Designing a nanobody against a response regulator receiver

The starting design is a nanobody that lays its CDR1 loop along a strand of its target, a response regulator receiver from Desulfurispirillum indicum. All structures and binding changes here come from computation, not observation.

Target: MEVEEILKNKSVLIVEDEPLTRQMLARILSFRVGEVIVAANGKEGLELFHSRNPDIILSDLEMPVMNGADMIRAIRQVSPDKPIVVITAFDDDEHLACEADCVLVKPIFKKELLGVLAAVAQKL

Starting design: QVQLVESGGGLVQAGGSLRLSCVVSGSIRALFNMGWYRQAPGKQRELVAAITLRGITKYVDSVKGRFTISKDNAKKTVYLQMNSLKPEDTADYFCNLESWSSGRPQVWGQGTQVTVSS

Predicted starting complex, target first:
């Protein structure tokens, strides 16, 4: 139960442009974290990062308007140690070269997602 | 299932160099930190070097300035360049992948022997 204890008081910003995927991720986290914040693209994600100061960021990389890699770079300029987890369909150089702390490869399993979020939430 | 295979060990004279490689194979579900550990006979396994996904490195004091950890994400490979080797570096060297899949925090390789002679 260490995972649930770590996450129960954490806020998580989900950045995902696909509405059904965004809803699914929010549902997975809804009763496991302290707060779920959702953004539909990198621009919204960056705005909510600034206004809400989430504990953890969970982002897809491939999004219109502002992609996840650009959003993460902007966040790193302000908060170099913010816990960031990226979800991707691919494990190639382009997708693994982002500035995230962890990359999860689809398909997403609930226990795996929660475990990774708990791990990045803990200080080094 | 994920497997780690180390290579590049061997016998080398003091002052020499070796490059260890660790290839990650199988279905990788989460990419996080990787590292090299070593174990001399009768001693506990100790951290040598670690590298985060972002490329931030950490070294035990006894190898700083002599060893360099690096990675190639495209090849799913982690390297340990060992320069200025000393007899006290003699050990089995193990690669490690931190993983949170199903609550299993670490995956280990089978090791590669490094022997440094005078």
């Amino acid at each position: 139960m260490e995972v649930e204890e770590i996450l129960k008081n954490k806020s998580v910003l989900i950045v995902e442009d696909e509405p059904l995927t965004r809803q699914m991720l929010a549902r997975i986290l809804s009763f496991r974290v302290g707060e779920v914040i959702v953004a539909a693209n990198g621009k919204e994600g960056l705005e909510l990062f600034h206004s809400r100061n989430p504990d953890i960021i969970l982002s897809d990389l491939e999004m219109p308007v502002m992609n996840g890699a650009d959003m993460i770079r902007a966040i790193r300029q302000v908060s170099p140690d913010k816990p960031i987890v990226v979800i991707t369909a691919f494990d190639d150089d382009e997708h693994l070269a982002c500035e995230a702390d962890c990359v999860l490869v689809k398909p997403i399993f609930k226990k795996e997602l929660l475990g990774v979020l708990a791990a990045v939430a803990q200080k080094l | 299932q994920v497997q780690l295979v180390e290579s590049g060990g061997g016998l080398v004279q003091a002052g020499g160099s070796l490059r260890l490689s660790c290839v990650v194979s199988g279905s990788i579900r989460a990419l996080f930190n990787m590292g090299w550990y070593r174990q001399a006979p009768g001693k506990q396994r100790e951290l040598v070097a670690a590298i985060t996904l972002r490329g931030i490195t950490k070294y035990v004091d006894s190898v700083k300035g002599r060893f360099t950890i690096s990675k190639d994400n495209a090849k799913k490979t982690v390297y340990l360049q060992m320069n200025s080797l000393k007899p006290e570096d003699t050990a089995d060297y193990f690669c490690n992948l931190e993983s949170w899949s199903s609550g299993r925090p670490q995956v280990w390789g089978q090791g590669t022997q490094v022997t440094v002679s005078s």

Numbering runs sequentially along each chain, not by an antibody scheme. In CDR1, Arg29 and Leu31 form backbone hydrogen bonds with target Val105 and Val103, while Phe32 rests on target Cys102. CDR2's Leu53 and Arg54 lie around target Asp101, and CDR3's Trp100 covers a target helix at Val116. Each trial is compared with the parent sequence, the best design so far. Replaced residues always belong to the binder, and the partners they touch to the target.

1. Problem: Arg29 forms a salt bridge with Glu112 and hydrogen bonds to the Val105–Pro107 backbone; Arg54 lies against Arg76 and Glu99–Asp101. What do R29Y and R54L do? Solution: The variant is expected to be a much weaker binder, and no reliable pose emerges. Losing both positive charges beside acidic partners is a plausible cause.

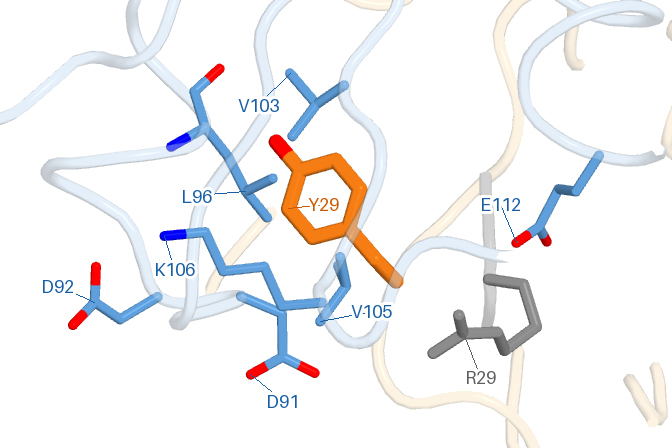
R29Y overlaid on the parent's pose near Val105 and Glu112, with the old side chain gray, the new one orange and target residues blue. These views use one predicted model apiece and draw its polar contacts as dashes; the text follows the consensus of the predictions, so the two can differ.

2. Problem: At the same two arginines, beside Glu112 and Asp101, how do R29W and R54M fare? Solution: The pair is predicted to be very harmful, again leaving the placement uncertain. Bulk and flexibility apparently cannot stand in for arginine's charge and hydrogen bonds.

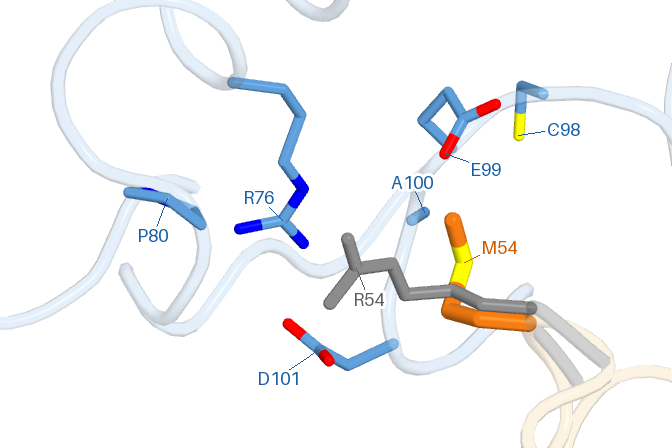
R54M overlaid on the parent's pose near Arg76, Glu99 and Asp101.

3. Problem: Arg29 pairs with Glu112, and Phe32 touches Asp101, Cys102 and Val120. What follows from R29I with F32R? Solution: A far weaker binder is expected, with no dependable pose. Isoleucine cannot form the salt bridge, and arginine brings charge to a partly nonpolar patch; either could be responsible.

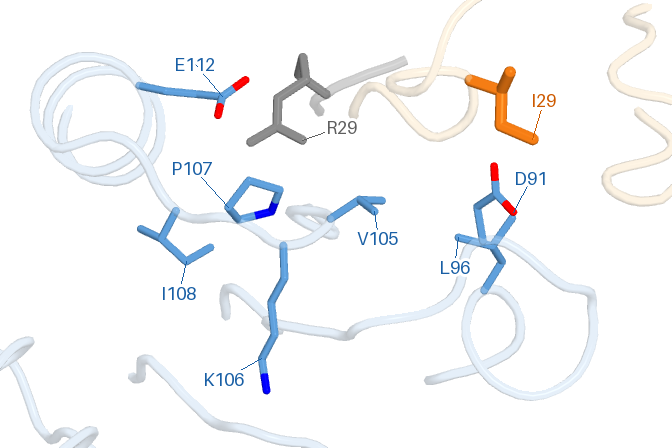
R29I overlaid on the parent's pose near Val105, Pro107 and Glu112.

4. Problem: In CDR1, Ser27 has no steady partner and Ile28 only grazes Val105. What about S27R and I28Y? Solution: This is expected to be a stronger binder and becomes the parent sequence. Tyr28 packs against Val105 and Arg27 brushes Asp91, although the binder's framework Lys76 loses its salt bridge to Asp91. The larger ring may fill space that isoleucine leaves empty.

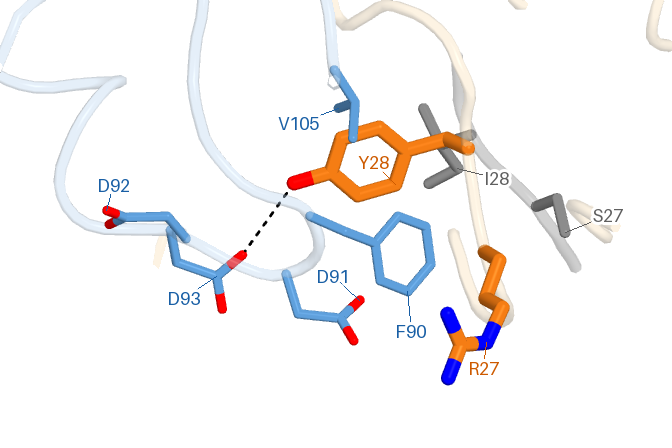
I28Y and S27R near Phe90, Asp91 and Val105.

5. Problem: Phe32 now sits against Cys102, Ala119 and Val120, and Leu53 against Asp101 and Cys102. How do F32Y and L53V compare? Solution: Together they are predicted to be very harmful, and the pose becomes doubtful. The added hydroxyl may suit the nonpolar patch poorly, while valine shortens the reach of CDR2.

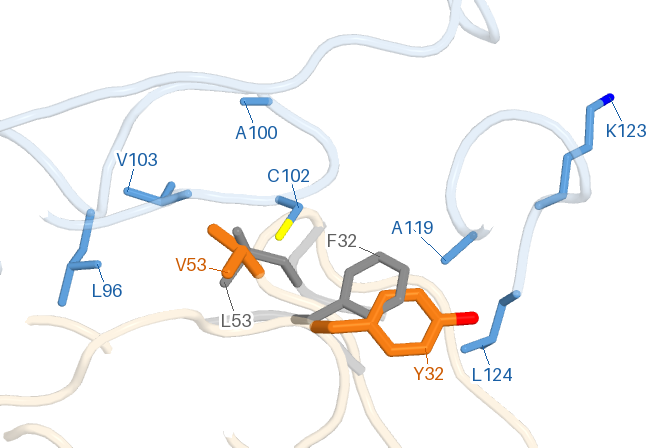
L53V and F32Y near Cys102, Val103 and Ala119.

6. Problem: Phe32 and Leu53 share Cys102, while Asn33 skims Leu124. What happens with F32K, N33S and L53S? Solution: Expect a much weaker binder, with no settled placement. Making two hydrophobic contacts polar probably matters, though the three replacements cannot be separated.

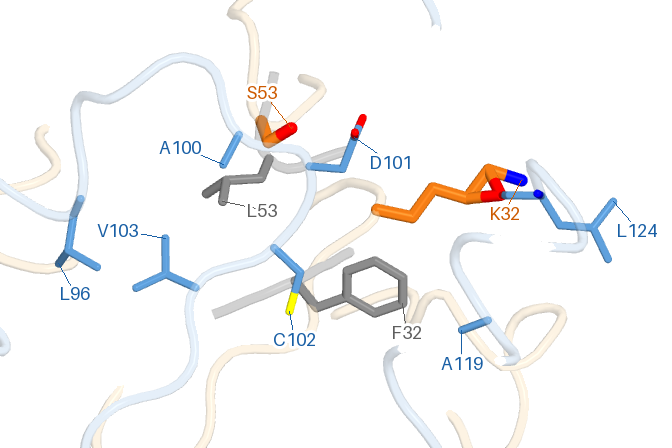
L53S and F32K near Asp101, Cys102 and Ala119.

7. Problem: Leu31 touches Leu96 and bonds to the Val103 backbone; Leu53 meets Asp101 and Cys102. What is the effect of L31W with L53V? Solution: The combination is predicted to be harmful. Trp31 keeps its predecessor's contacts and adds packing on Asp91 and Val103, but Val53 misses Cys102 and the binder's Tyr28 leaves Val105. Those losses may outweigh the added surface.

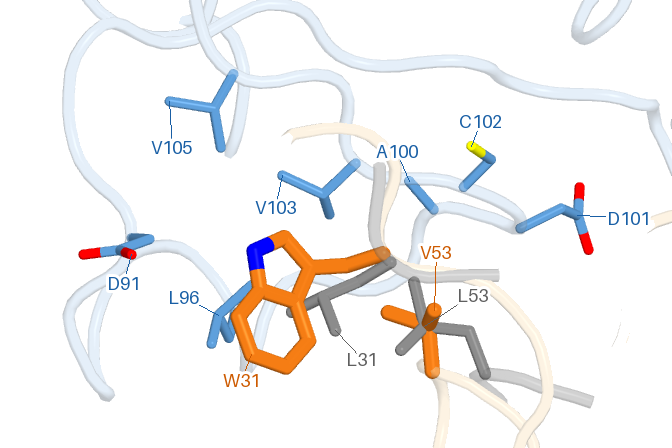
L31W and L53V near Asp91, Leu96 and Val103.

8. Problem: Asn33 just reaches Leu124, and Leu53 rests on Asp101 and Cys102. Where do N33M and L53K lead? Solution: A weaker binder is expected. Met33 packs on Leu124, and Lys53 hydrogen bonds to the backbone of Leu96, Cys98 and Ala100. However, Lys53 gives up Cys102 and the binder's Tyr28 shifts from Val105 to Leu96. The new bonds may not repay the cost of stripping water from lysine.

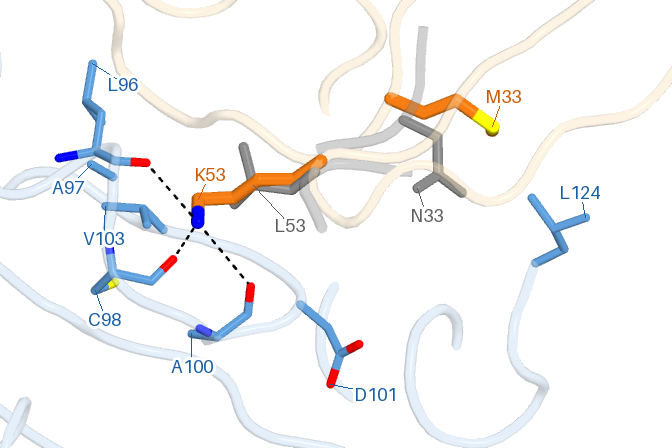
L53K and N33M near Leu96, Cys98, Ala100 and Leu124.

9. Problem: Arg54 now bridges to Asp101 and bonds to the Pro80 backbone, close to the like-charged target Arg76. CDR3's Pro105 has no steady partner. What do R54K and P105S bring? Solution: The result is expected to be a much stronger binder and becomes the parent sequence. Lys54 keeps both polar links, while the binder's Tyr28 gains a hydrogen bond to His95 and its Phe32 reaches Val116. The slimmer lysine may fit better beside target Arg76, or Ser105, still without a partner, may relax CDR3.

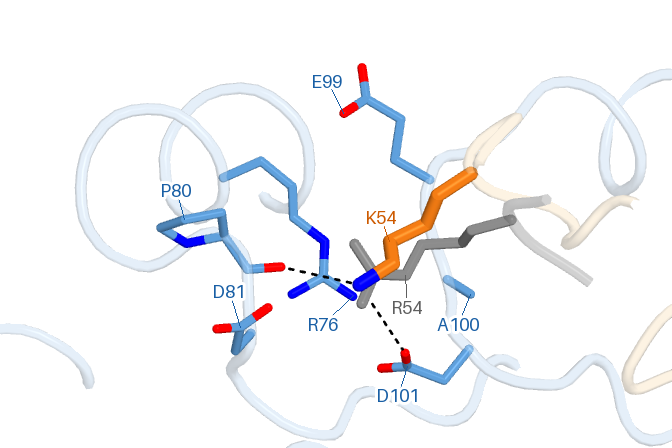
R54K near Arg76, Pro80 and Asp101.

10. Problem: Leu31 now holds only its backbone bond to Val103, and CDR3's Ser102 makes no lasting contact. How do L31Y and S102G fare? Solution: They are predicted to be very harmful. Tyr31 packs on Leu96 and hydrogen bonds to Asp91, with Gly102 still out of contact, but the binder's Tyr28 loses His95 and Val105. In this sequence, one tyrosine seems to gain at the other's expense.

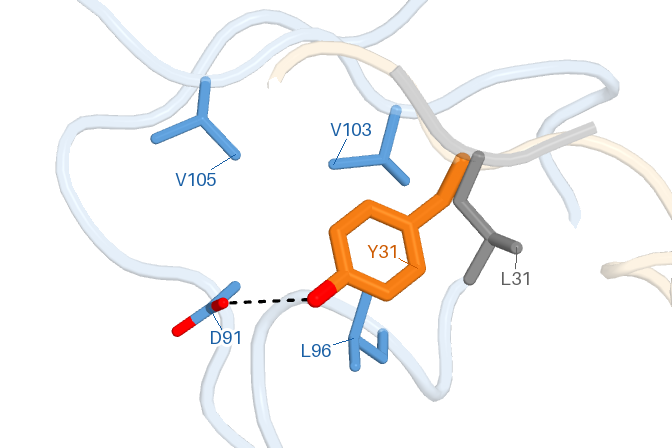
L31Y near Asp91, Leu96 and Val103.

11. Problem: Gly26 grazes Asp91, Phe32 contacts Cys102, Val116 and Ala119, and Trp100 covers Glu112, Gly115 and Val116. What about G26D, F32M and W100R? Solution: A far weaker binder is expected, and its position is unresolved. Both aromatic contacts with the helix are removed, and Asp26 may also repel Asp91.

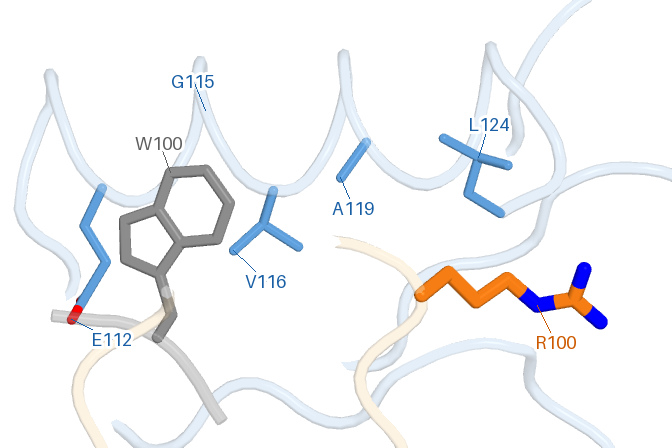
W100R overlaid on the parent's pose near Glu112, Gly115 and Val116.

12. Problem: Ala30 lightly touches Cys102–Leu104, Leu31 bonds to Val103, and Phe32 sits between Cys102 and the helix. What do A30G, L31I and F32K do? Solution: The set is predicted to be very harmful, giving no trustworthy pose. Lysine on a nonpolar patch is a likely culprit, though glycine may also loosen the backbone pairing.

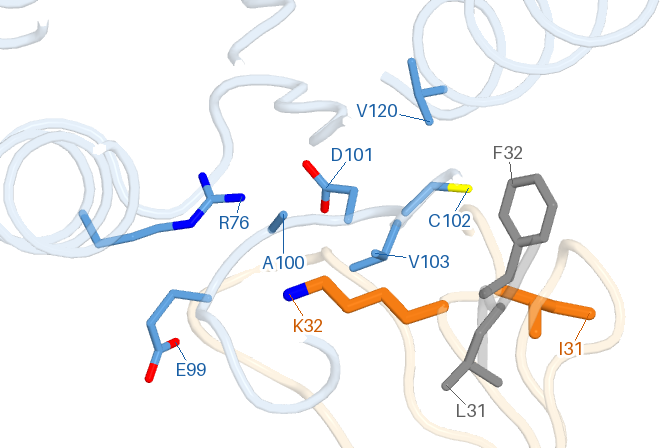
F32K and L31I near Asp101, Cys102, Val103 and Val120.

13. Problem: Leu31 bonds to Val103, while Asn33 and Ser102 lack steady partners. What follows from L31Y, N33S and S102G? Solution: This variant is expected to be a stronger binder and becomes the parent sequence. Tyr31 packs on Leu96 and keeps the backbone bond; the binder's Arg27 and Tyr28 reach Phe90, and its Trp100 reaches Ala119. Only N33S separates this from trial 10, so it makes the difference in this background. Ser33 has no steady partner, so its own contacts do not explain why.

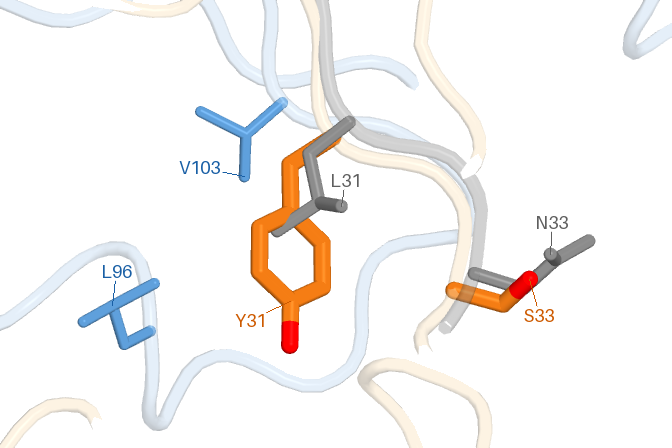
L31Y and N33S, shown with Leu96 and Val103.

14. Problem: Tyr28 touches Phe90, His95 and Val105 and hydrogen bonds to His95; Tyr31 rests on Leu96. How do Y28F and Y31T compare? Solution: They are predicted to be very harmful. Phe28 only skims Val105, and Thr31 keeps just the backbone bond. The hydroxyl may hold ring 28 in place, and threonine seems too short to reach Leu96.

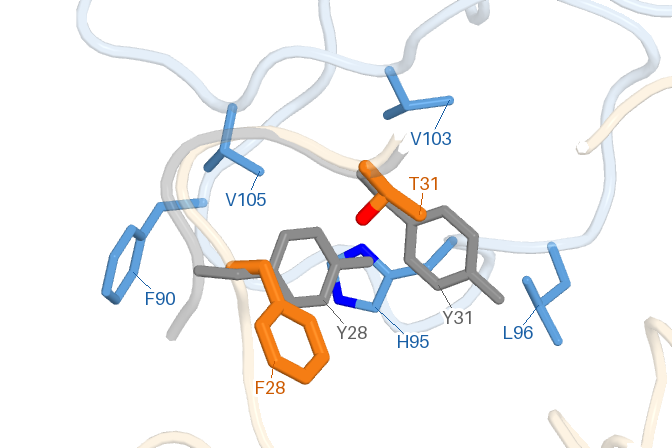
Y31T and Y28F near Phe90, His95, Leu96 and Val105.

15. Problem: Arg29 bridges to Glu112, and Tyr31 leans on Leu96. What happens with R29Q and Y31R? Solution: The expectation is a much weaker binder. Gln29 retains the bonds to the target backbone and Arg31 still touches Leu96, but the salt bridge goes. The binder's Arg27 and Tyr28 also leave Phe90, and the His95 bond breaks. Position 29 probably needs charge as well as hydrogen bonding, though Y31R may share the blame.

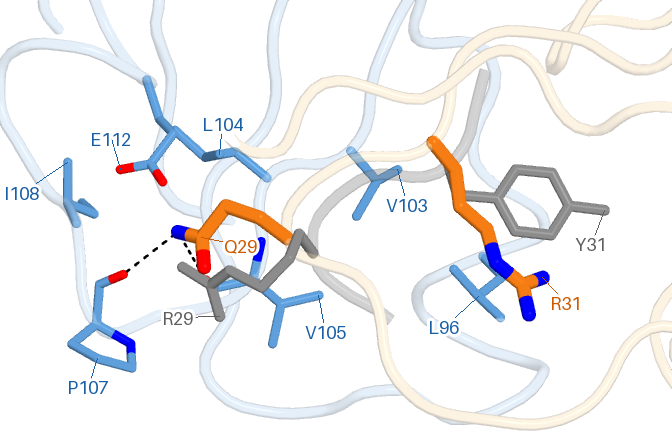
R29Q and Y31R near Leu96, Val105 and Glu112.

16. Problem: Arg27 packs against Phe90, and Lys54 bridges to Asp101. What is the effect of R27H with K54R? Solution: The pair is predicted to be harmful. His27 finds no steady partner, and Arg54 presses against target Arg76 without the Asp101 bridge. This fits a preference for lysine, although the lost Phe90 contact could also account for it.

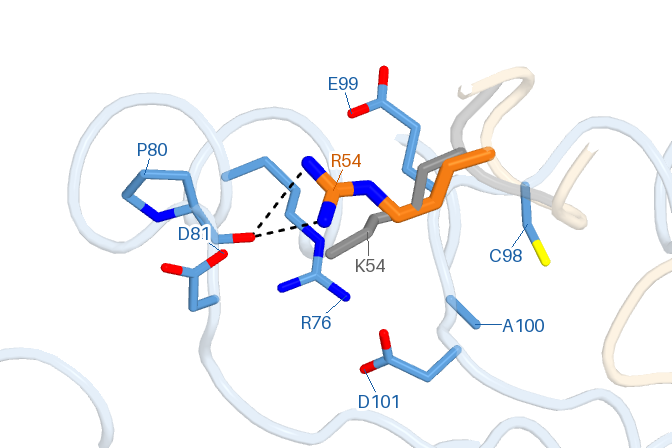
K54R near Arg76, Glu99 and Asp101.

17. Problem: Trp100 spans Glu112, Gly115, Val116 and Ala119, and CDR3's Arg104 lies near the like-charged Lys123. What do W100M and R104E bring? Solution: A far weaker binder is expected. Met100 touches only Val116, and Glu104 forms no lasting contact. Any relief of repulsion seems too small to offset losing the broad ring.

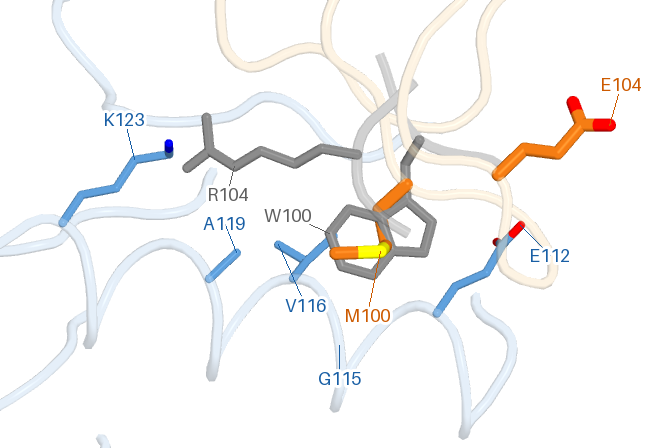
W100M and R104E near Gly115, Val116 and Lys123.

The best design comes from trial 13 and carries S27R, I28Y, L31Y, N33S, R54K, S102G and P105S. It is expected to be a much stronger binder than the start, and its interface is predicted with confidence.

Final design: QVQLVESGGGLVQAGGSLRLSCVVSGRYRAYFSMGWYRQAPGKQRELVAAITLKGITKYVDSVKGRFTISKDNAKKTVYLQMNSLKPEDTADYFCNLESWSGGRSQVWGQGTQVTVSS

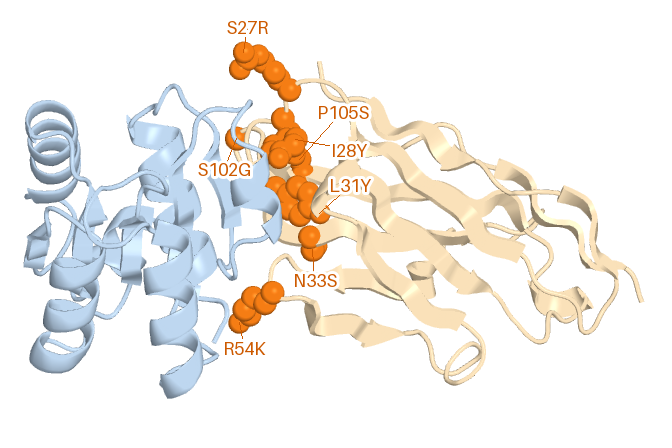
The whole final complex, with the target pale blue, the binder pale orange and side chains that differ from the start as orange spheres.

The predictions favor a CDR1 whose positions 29 and 31 pair with the target backbone at Val105 and Val103. Around that pairing, they favor binder Arg29 for its bridge to Glu112, Tyr28 for His95 and Phe90, and Arg27 beside Phe90. Tyr31 suits target Leu96 when the small Ser33 accompanies it. Binder Phe32 and Leu53 supply nonpolar cover around Cys102, Lys54 a slim positive charge for Asp101, and Trp100 a broad ring for the helix at Gly115 and Val116.

Most of these preferences are inferred from combined replacements. With that caveat, the predictions argue against removing the charge at binder position 29, putting polar or charged groups at 32, using shorter or charged residues at 53, giving up the ring at 100, or adding contacts that pull Tyr28 from its partners.